The target is a DUF3037 domain-containing protein: MPARCSFDYAIVRVVPRVEREEFVNAGVILFCLAQDFLAARVELDRERVRALFPGVDLPLVEEHLAALSRVAAGGEGSGPIGGLSLRERFHWLVAPRSTVIQVGPVHSGVCEVPAQALEKLLDRMVRTAPDPRR

The starting binder is a nanobody, numbered sequentially along its chain: QVQLQESGGGLVQAGGSLRLSCAASGRTSSINAMGWFRQAPGKEREFVAAVNWGGGSTYNADSVKGRFTISRDNAKNTVSLQMNSLKPEDTAVYYCAADTLDIPGDLLFDYWGQGTQVTVSS

Backbone model:
């Protein structure tokens, strides 16, 4: 039977102009030690980011977001942090930053399948439906 | 917006008992579940116990199974944690948490109290 586990998660934010402290949610980092699970899923809404700052370098932002997913996965091609333990990589990923890519507070939950919890968090916290009423 | 206030912490001898309580206020109709987490100095925050608000099913961490019992009072919007057979290892700040996200199949705690200190002396 799949083990029930507590997990920690944080929301990835794109802060196009750090001094303005305005952000768009752009991913989720989720860690469940009991099931040896760590993943960072990133999904950028380019139009919302551009609305905050039209001059934003979107390709650069997307590359920095993708780097989070690589660090979470670890292994070859994920840089020096990618060789650390799952717990160490999670702590690095959620560490406070004053850069264009930031991470919100760490929250916790309980799930049976961390990958499904991650997908549900993406749906709820990151993805937006188009607004057909506008 | 849910506000959570813990009470009942304190100093207790090993082998003793404490009962923690947490009162929720504000938009309490949105609560799907409530639970307890704890954090000892220098350690990561850890899950202790949770209870679903509608059906009343409970979840306990293995480290407290058989010793701690979570219960709810929906009429008072409170959750309690009865802690028996306390050990020095249970020393921590205990946080009440509420899940208002109501994501099917999972509990995700988005509101947190300020915490109450529990100290278990040997």
């Amino acid at each position: 039977m799949p083990a029930r586990c507590s997990f920690d998660y944080a929301i990835v934010r794109v802060v196009p102009r750090v001094e303005r402290e305005e952000f768009v949610n752009a991913g989720v980092i989720l860690f469940c030690l009991a099931q040896d699970f760590l993943a960072a899923r990133v999904e950028l809404d380019r139009e919302r980011v551009r609305a905050l700052f039209p001059g934003v370098d979107l390709p650069l932002v997307e590359e920095h977001l993708a780097a989070l997913s690589r660090v979470a996965a670890g292994g070859e091609g994920s840089g020096p942090i990618g060789g650390l333990s799952l717990r160490e990589r999670f702590h690095w990923l959620v560490a406070p930053r004053s850069t264009v890519i930031q991470v919100g507070p760490v929250h916790s939950g309980v799930c049976e399948v961390p990958a499904q919890a991650l997908e549900k968090l993406l749906d709820r916290m990151v993805r937006t439906a188009p607004d057909p009423r506008r | 917006q849910v506000q959570l206030q813990e009470s009942g912490g304190g100093l207790v001898q090993a082998g003793g008992s404490l009962r923690l309580s947490c009162a929720a206020s504000g938009r309490t109709s949105s609560i799907n579940a409530m639970g307890w987490f704890r954090q000892a100095p220098g350690k990561e925050r850890e899950f202790v116990a949770a209870v679903n608000w509608g059906g009343g099913s409970t979840y306990n961490a293995d480290s407290v199974k058989g010793r701690f019992t979570i219960s709810r009072d929906n009429a008072k919007n409170t959750v309690s944690l009865q802690m028996n057979s306390l050990k020095p290892e249970d020393t921590a700040v205990y946080y009440c948490a509420a899940d208002t996200l109501d994501i099917p199949g999972d509990l995700l705690f988005d509101y947190w109290g300020q915490g109450t200190q529990v100290t278990v002396s040997s």

All structures and binding effects here are computed, not measured.

Could the binder edits G105W and L107I weaken the interaction with the target? Yes, they are predicted to weaken it greatly. Both sit in CDR3, where G105 only grazes the target's K120 and L107 pairs backbone to backbone with the target's strand at V110. The mutant has no reliable pose. Tryptophan may not suit a bend made by glycine, but neither edit can be blamed alone.

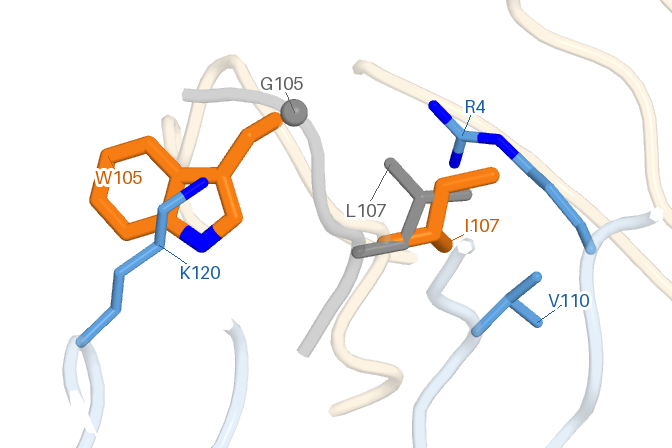
G105W and L107I near the target's R4, V110 and K120, with old side chains gray, new ones orange and target residues blue. These views use one predicted model apiece and draw its polar contacts as dashes; only those that persist from model to model count as bonds in the text.

Does a mutant with T100I and L107F gain or lose affinity relative to the starting design? It is predicted to lose affinity. T100, in CDR3, has no steady hold on the target, while L107 makes the backbone bond to the target's V110. No convincing complex emerges, so the cause is unclear.

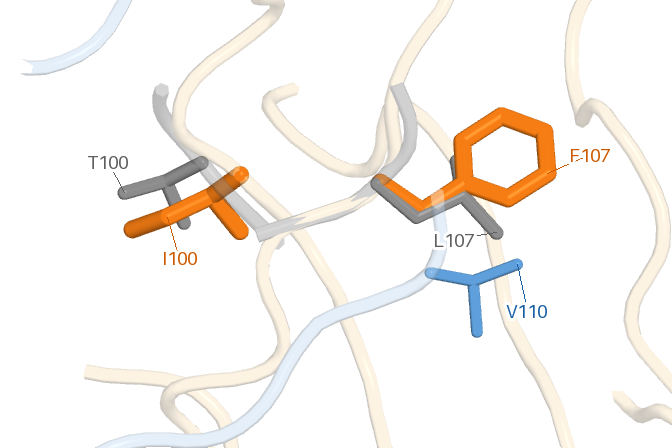
T100I and L107F, with the target's V110.

Suppose someone swaps in F109Y. Would that be an upgrade for binding? No, it is a large predicted downgrade. The binder's F109, in CDR3, bonds backbone to backbone with the target's S108 and rests on its G109. Adding just a hydroxyl leaves no dependable pose. Glycine has no side chain, so a ring can lie close against the strand, perhaps with little room to spare.

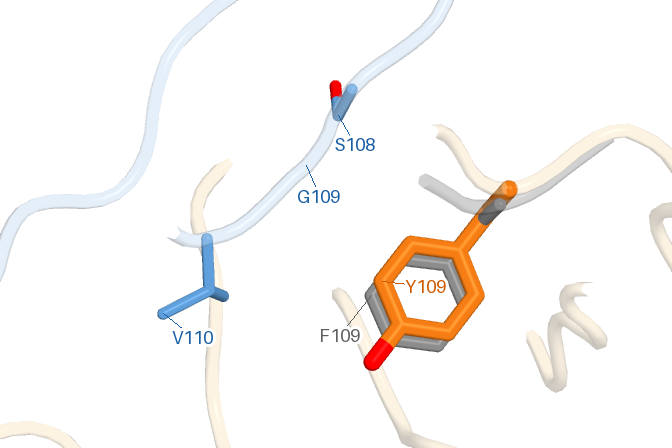
F109Y laid onto the earlier design's pose, with the target's S108, G109 and V110.

I'm tempted to drop D106R from the panel. Would that mean missing a better binder? No, predicted binding falls sharply. The binder's D106, in CDR3, lies against the target's C111 and A117 and forms a salt bridge with its K120. The mutant's placement is uncertain, but a long, positive side chain beside that lysine is a plausible problem.

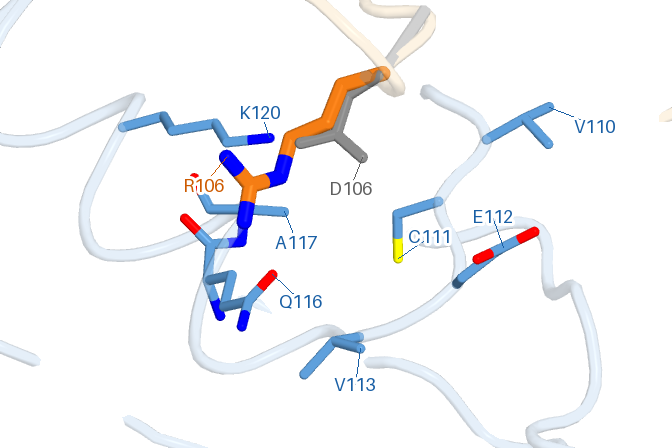
D106R laid onto the earlier design's pose, near target residues including C111, A117 and K120.

Does the D106N mutant bind more tightly than the starting design? No, it is expected to bind far less tightly, with no settled pose. Asparagine keeps aspartate's size but drops its charge. It may give up the attraction to the target's K120 while offering no extra nonpolar surface to C111 and A117 in return.

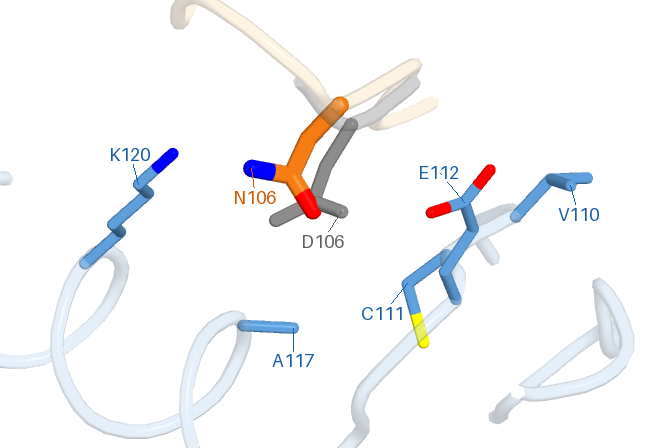
D106N near target residues including C111, A117 and K120.

Could L107V weaken the interaction? Unlikely; it is predicted to strengthen it. Valine keeps the backbone bond to the target's V110, and it favors strand conformations, which may steady the pairing. The binder's Y59 and F109 now also touch V110, and its D106 packs against K120, although its L101 and L108 lose contact with the target's M125 and F7, respectively. This mutant becomes the best design so far.

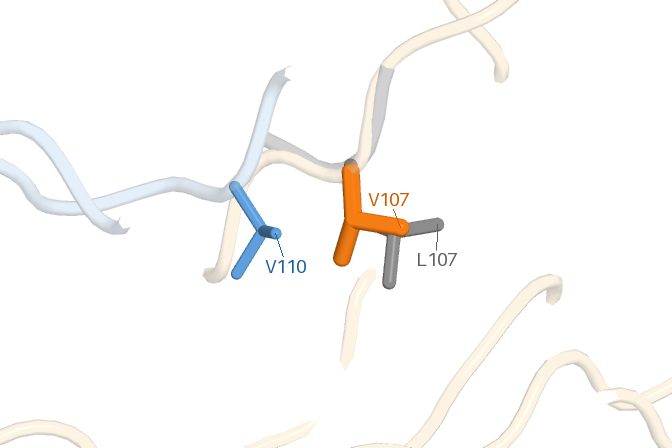
L107V beside the target's V110.

With Y59M and F109W added, does the binder gain or lose affinity? It loses a great deal of predicted affinity. Y59, in CDR2, leans on the target's R4 and V110, and F109 covers the target's G109 and V110. One ring is removed and the other enlarged, either of which could upset the fit around V110, and no trustworthy pose results.

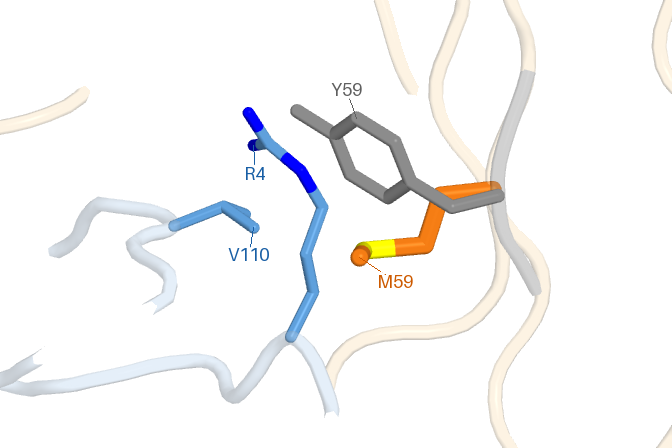
Y59M laid onto the earlier design's pose, with the target's R4 and V110.

Would swapping in L101I be an upgrade? Yes, a large predicted upgrade. This CDR3 residue keeps its backbone hydrogen bond to the target's R124, and as isoleucine it regains contact with the target's M125. The binder's D106 stops packing against K120. Branching closer to the backbone may fit the target's helix better or stiffen the loop, though the contacts change little for so big a gain. L101I joins L107V in the best design so far.

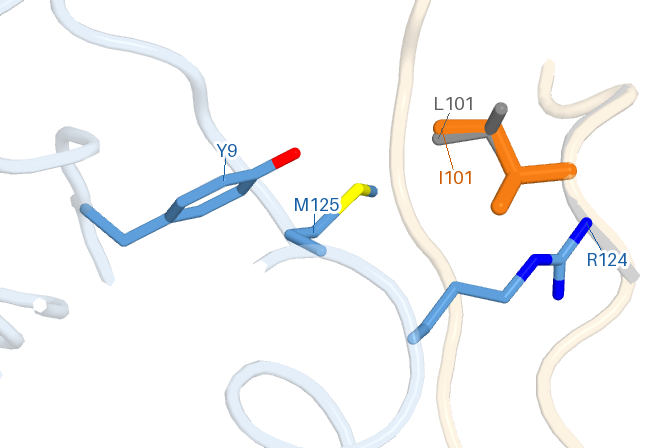
L101I with the target's Y9, R124 and M125.

If I skip the mutant with P104T and L108N, do I miss a better binder? No, its computed binding is far weaker, and it finds no reliable pose. In CDR3, P104 offers a backbone hydrogen bond to the target's K120, and L108 nestles against the target's F7, Y9 and L121. Losing proline's rigidity could hurt, as could putting a polar amide on that greasy patch.

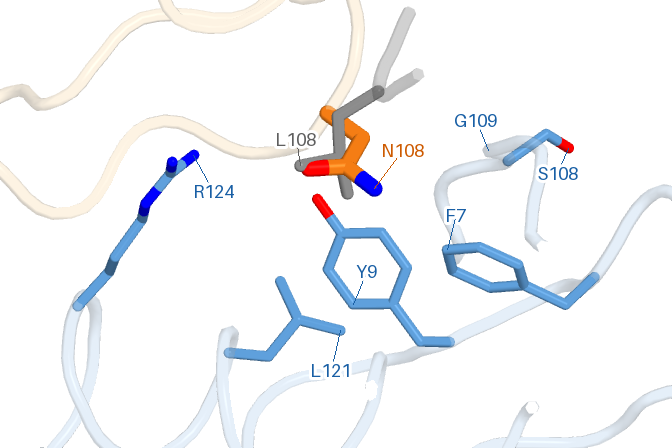
L108N among target residues including F7, Y9 and L121.

Does G55D make the binder hold on more tightly than the best design so far? No, it is modelled to bind about as tightly. Neither glycine nor aspartate at this CDR2 position makes steady contact with the target. A backbone hydrogen bond from the binder's G105 to the target's R4 disappears at no apparent cost. The edit is not kept.

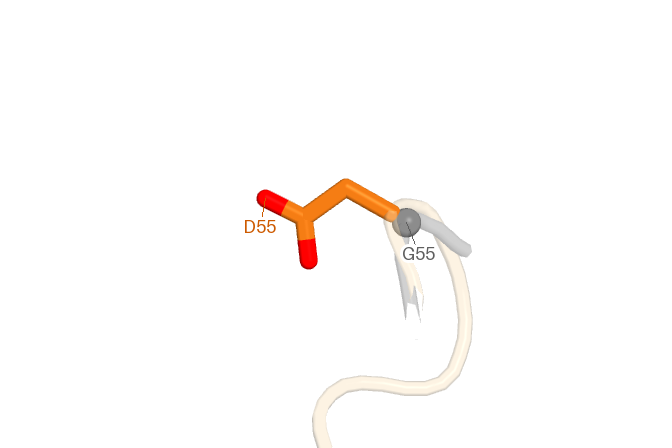
G55D, with no target residue close enough to be drawn.

Might I101L and F109Y together weaken the interaction? Yes, they likely weaken it severely, and no credible pose remains. I101L gives up the isoleucine that touches the target's M125, while F109Y adds a hydroxyl to the ring over the target's G109 and V110. Each residue has already fared worse in a single-edit comparison, so both may contribute.

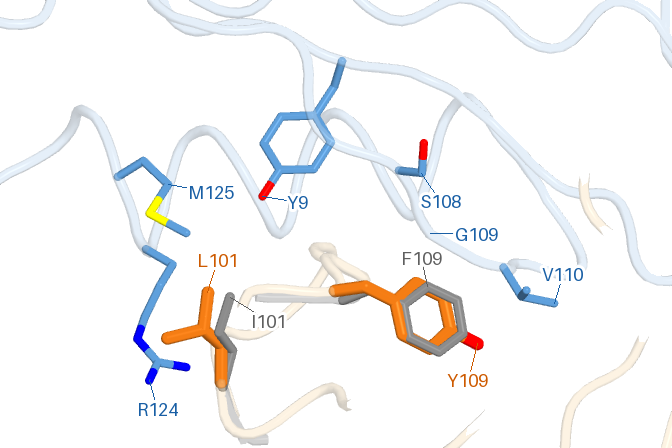
I101L and F109Y laid onto the earlier design's pose, near target residues including G109, V110, R124 and M125.

Do I101E and V107N bring a gain or a loss in affinity? They bring a large predicted loss. Both backbone bonds survive. The binder's E101 adds a salt bridge to the target's R124, its N107 hydrogen bonds to the target's R4, and its framework E44 packs on the target's H91. But the packing against the target's M125 is gone. Exposed polar contacts may be poor payment for removing nonpolar, branched side chains.

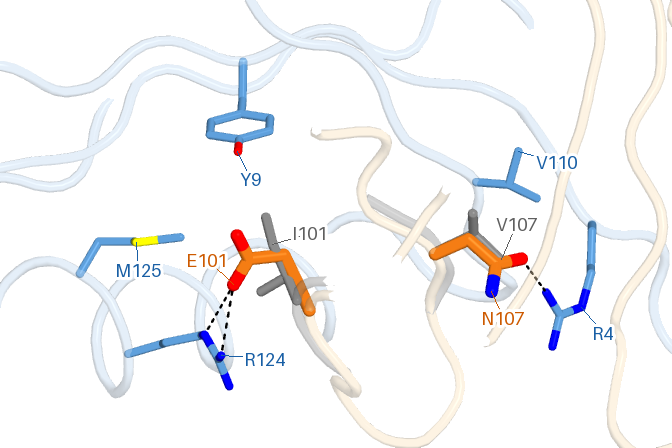
I101E and V107N near target residues including R4, V110, R124 and M125.

Suppose we try D102Y. Is that an upgrade? No, it is a predicted downgrade. D102, in CDR3, only brushes the target's R124. Tyrosine makes a backbone hydrogen bond to that arginine while the binder's I101 loses its own, so the bond merely moves. The ring finds nothing to pack against, and losing a negative charge near R124 may matter.

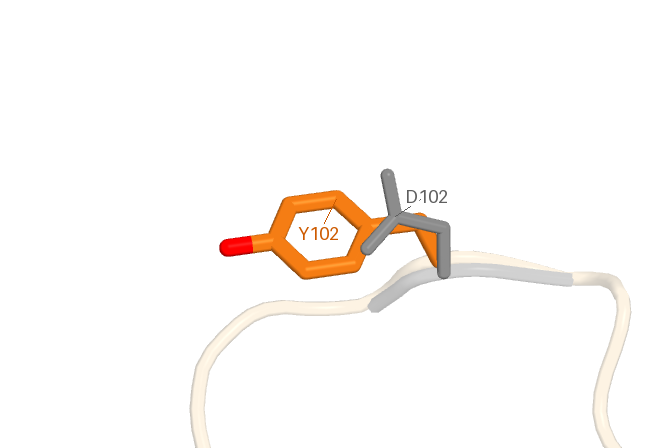
D102Y, with no target residue close enough to be drawn.

Would leaving out the P104K and F109L mutant cost us a better binder? No, it is expected to bind much worse, and its pose is unresolved. Lysine replaces the rigid proline that bonds to the target's K120, bringing like charge near it. Leucine stays hydrophobic but lacks a flat ring to lay over the target's G109 and V110. Either could be responsible.

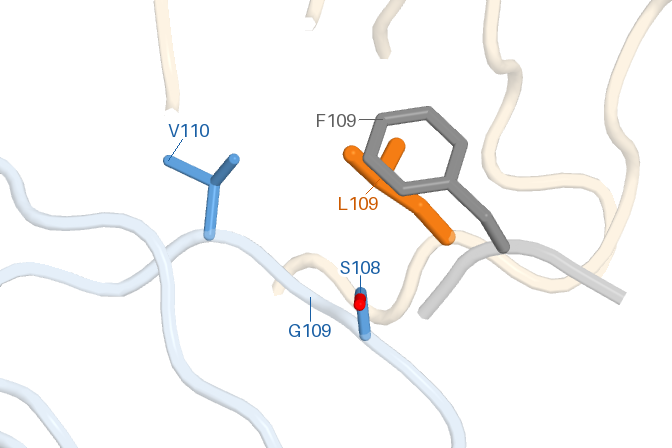
F109L with the target's S108, G109 and V110.

Does the mutant with D106Y and V107M bind more tightly? No, far less tightly by prediction. The binder's Y106 touches the target's C111, Q116, A117 and K120 and hydrogen bonds to Q116, but the salt bridge is gone. M107 keeps the backbone pairing. Elsewhere, the binder's P104 and G105 lose their hydrogen bonds, Y59 leaves the target's V110, and E44 nears the like-charged target D8. Despite some new packing, the bulkier pair seems to unseat the loop.

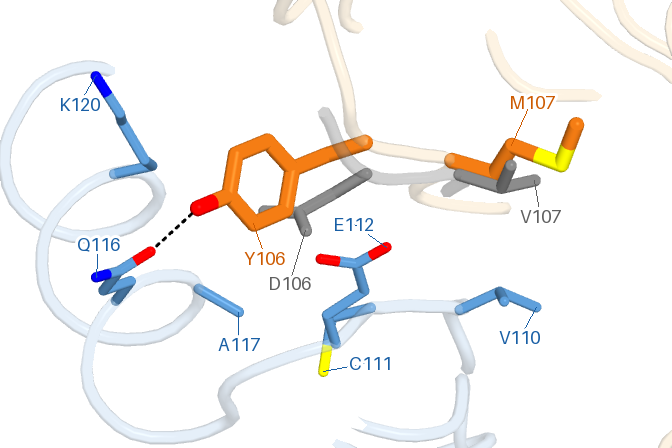
D106Y and V107M near target residues including V110, C111, Q116, A117 and K120.

Could Y59S and G105V loosen the interaction? Yes, they likely do. Serine still hydrogen bonds to the target's R4, now joined by the binder's N52, but loses tyrosine's packing on R4 and V110. Valine trades glycine's backbone bond to R4 for contact with the target's E112. The binder's R45 and I101 also lose hydrogen bonds, to the target's S108 and R124, which suggests a wider shift.

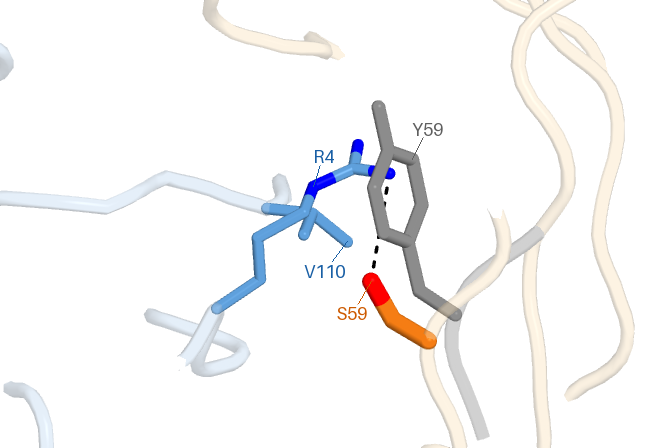
Y59S with the target's R4 and V110.

Does F109D raise or lower affinity? It lowers predicted affinity drastically, leaving no believable pose. Aspartate could in principle keep the backbone bond to the target's S108, but it cannot cover G109 and V110 as the ring does, and burying a charge there is probably costly.

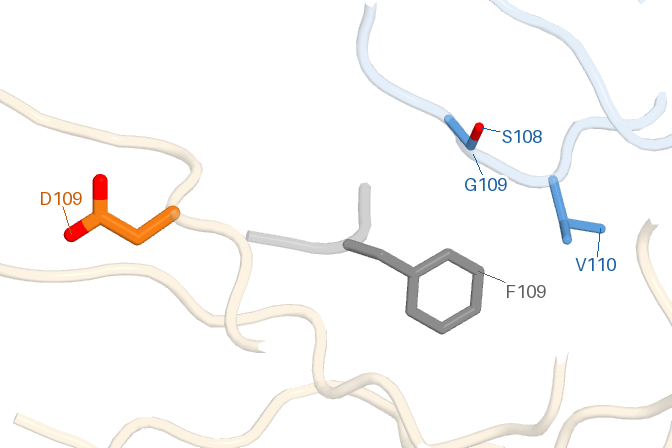
F109D laid onto the earlier design's pose, with the target's S108, G109 and V110.

Suppose someone swaps in I103L and D106L. Would that be an upgrade? Yes, it is a predicted upgrade. In CDR3, L103 lies against the target's K120 and R124 just as isoleucine does. L106 gives up the salt bridge but packs on the target's F7, C111, A117 and K120, and the binder's V107 now packs on V110. The binder's I101 loses its contacts with R124 and M125, and G105 its bond to R4. A nonpolar side chain filling the space around position 106 may outweigh these losses, though neither edit is tested alone. Both are kept.

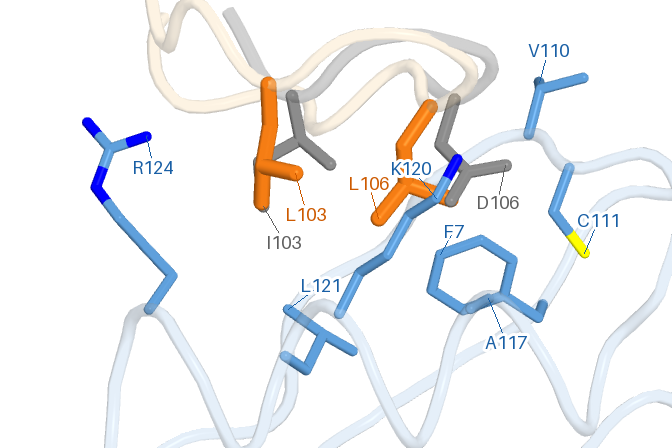
I103L and D106L near target residues including F7, C111, A117, K120 and R124.

The best design overall carries L101I, I103L, D106L and L107V, and is predicted to bind far better than the start, with a confidently modelled interface: QVQLQESGGGLVQAGGSLRLSCAASGRTSSINAMGWFRQAPGKEREFVAAVNWGGGSTYNADSVKGRFTISRDNAKNTVSLQMNSLKPEDTAVYYCAADTIDLPGLVLFDYWGQGTQVTVSS

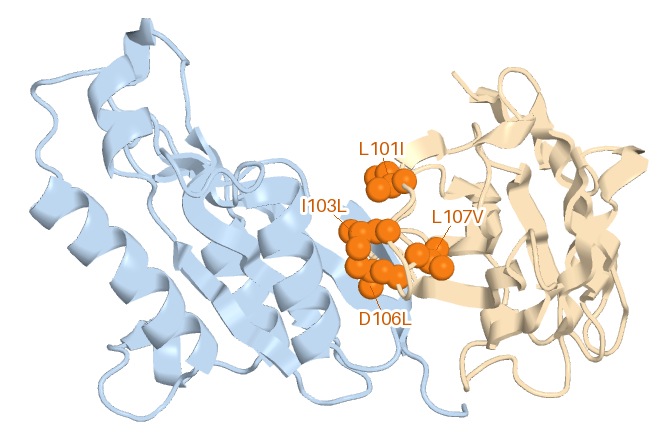
The final complex, with the target pale blue, the binder pale orange and side chains that differ from the start as orange spheres.

For this target, the predictions favor a CDR3 that pairs with the strand at the target's S108 and V110 and covers the nearby surface with modestly sized hydrophobic side chains. On the binder, that means valine at 107, phenylalanine at 109, and leucine at 108 against the target's F7, Y9 and L121. Leucine at 106 does well in company with leucine at 103, which sits with P104 against the target's helix. Isoleucine is favored over leucine at 101, although its direct contacts fade in the final model.

Outside CDR3, the modelled interface uses the binder's Y59 against the target's R4 and V110. In the framework, F37 and R45 meet the target's S108, F47 meets S6 and V110, and E44 meets R87 and H91.

The predictions argue against replacing the binder's F109, even with tyrosine, and against arginine or asparagine at 106 or tyrosine at 102. With less certainty, since the edits come in pairs, they also disfavor bulky residues at 105 to 107, polar ones at 101, 107 and 108, and losing P104 or Y59. A new salt bridge or hydrogen bond is no guarantee of a predicted gain here; well-fitted nonpolar packing looks like the better guide.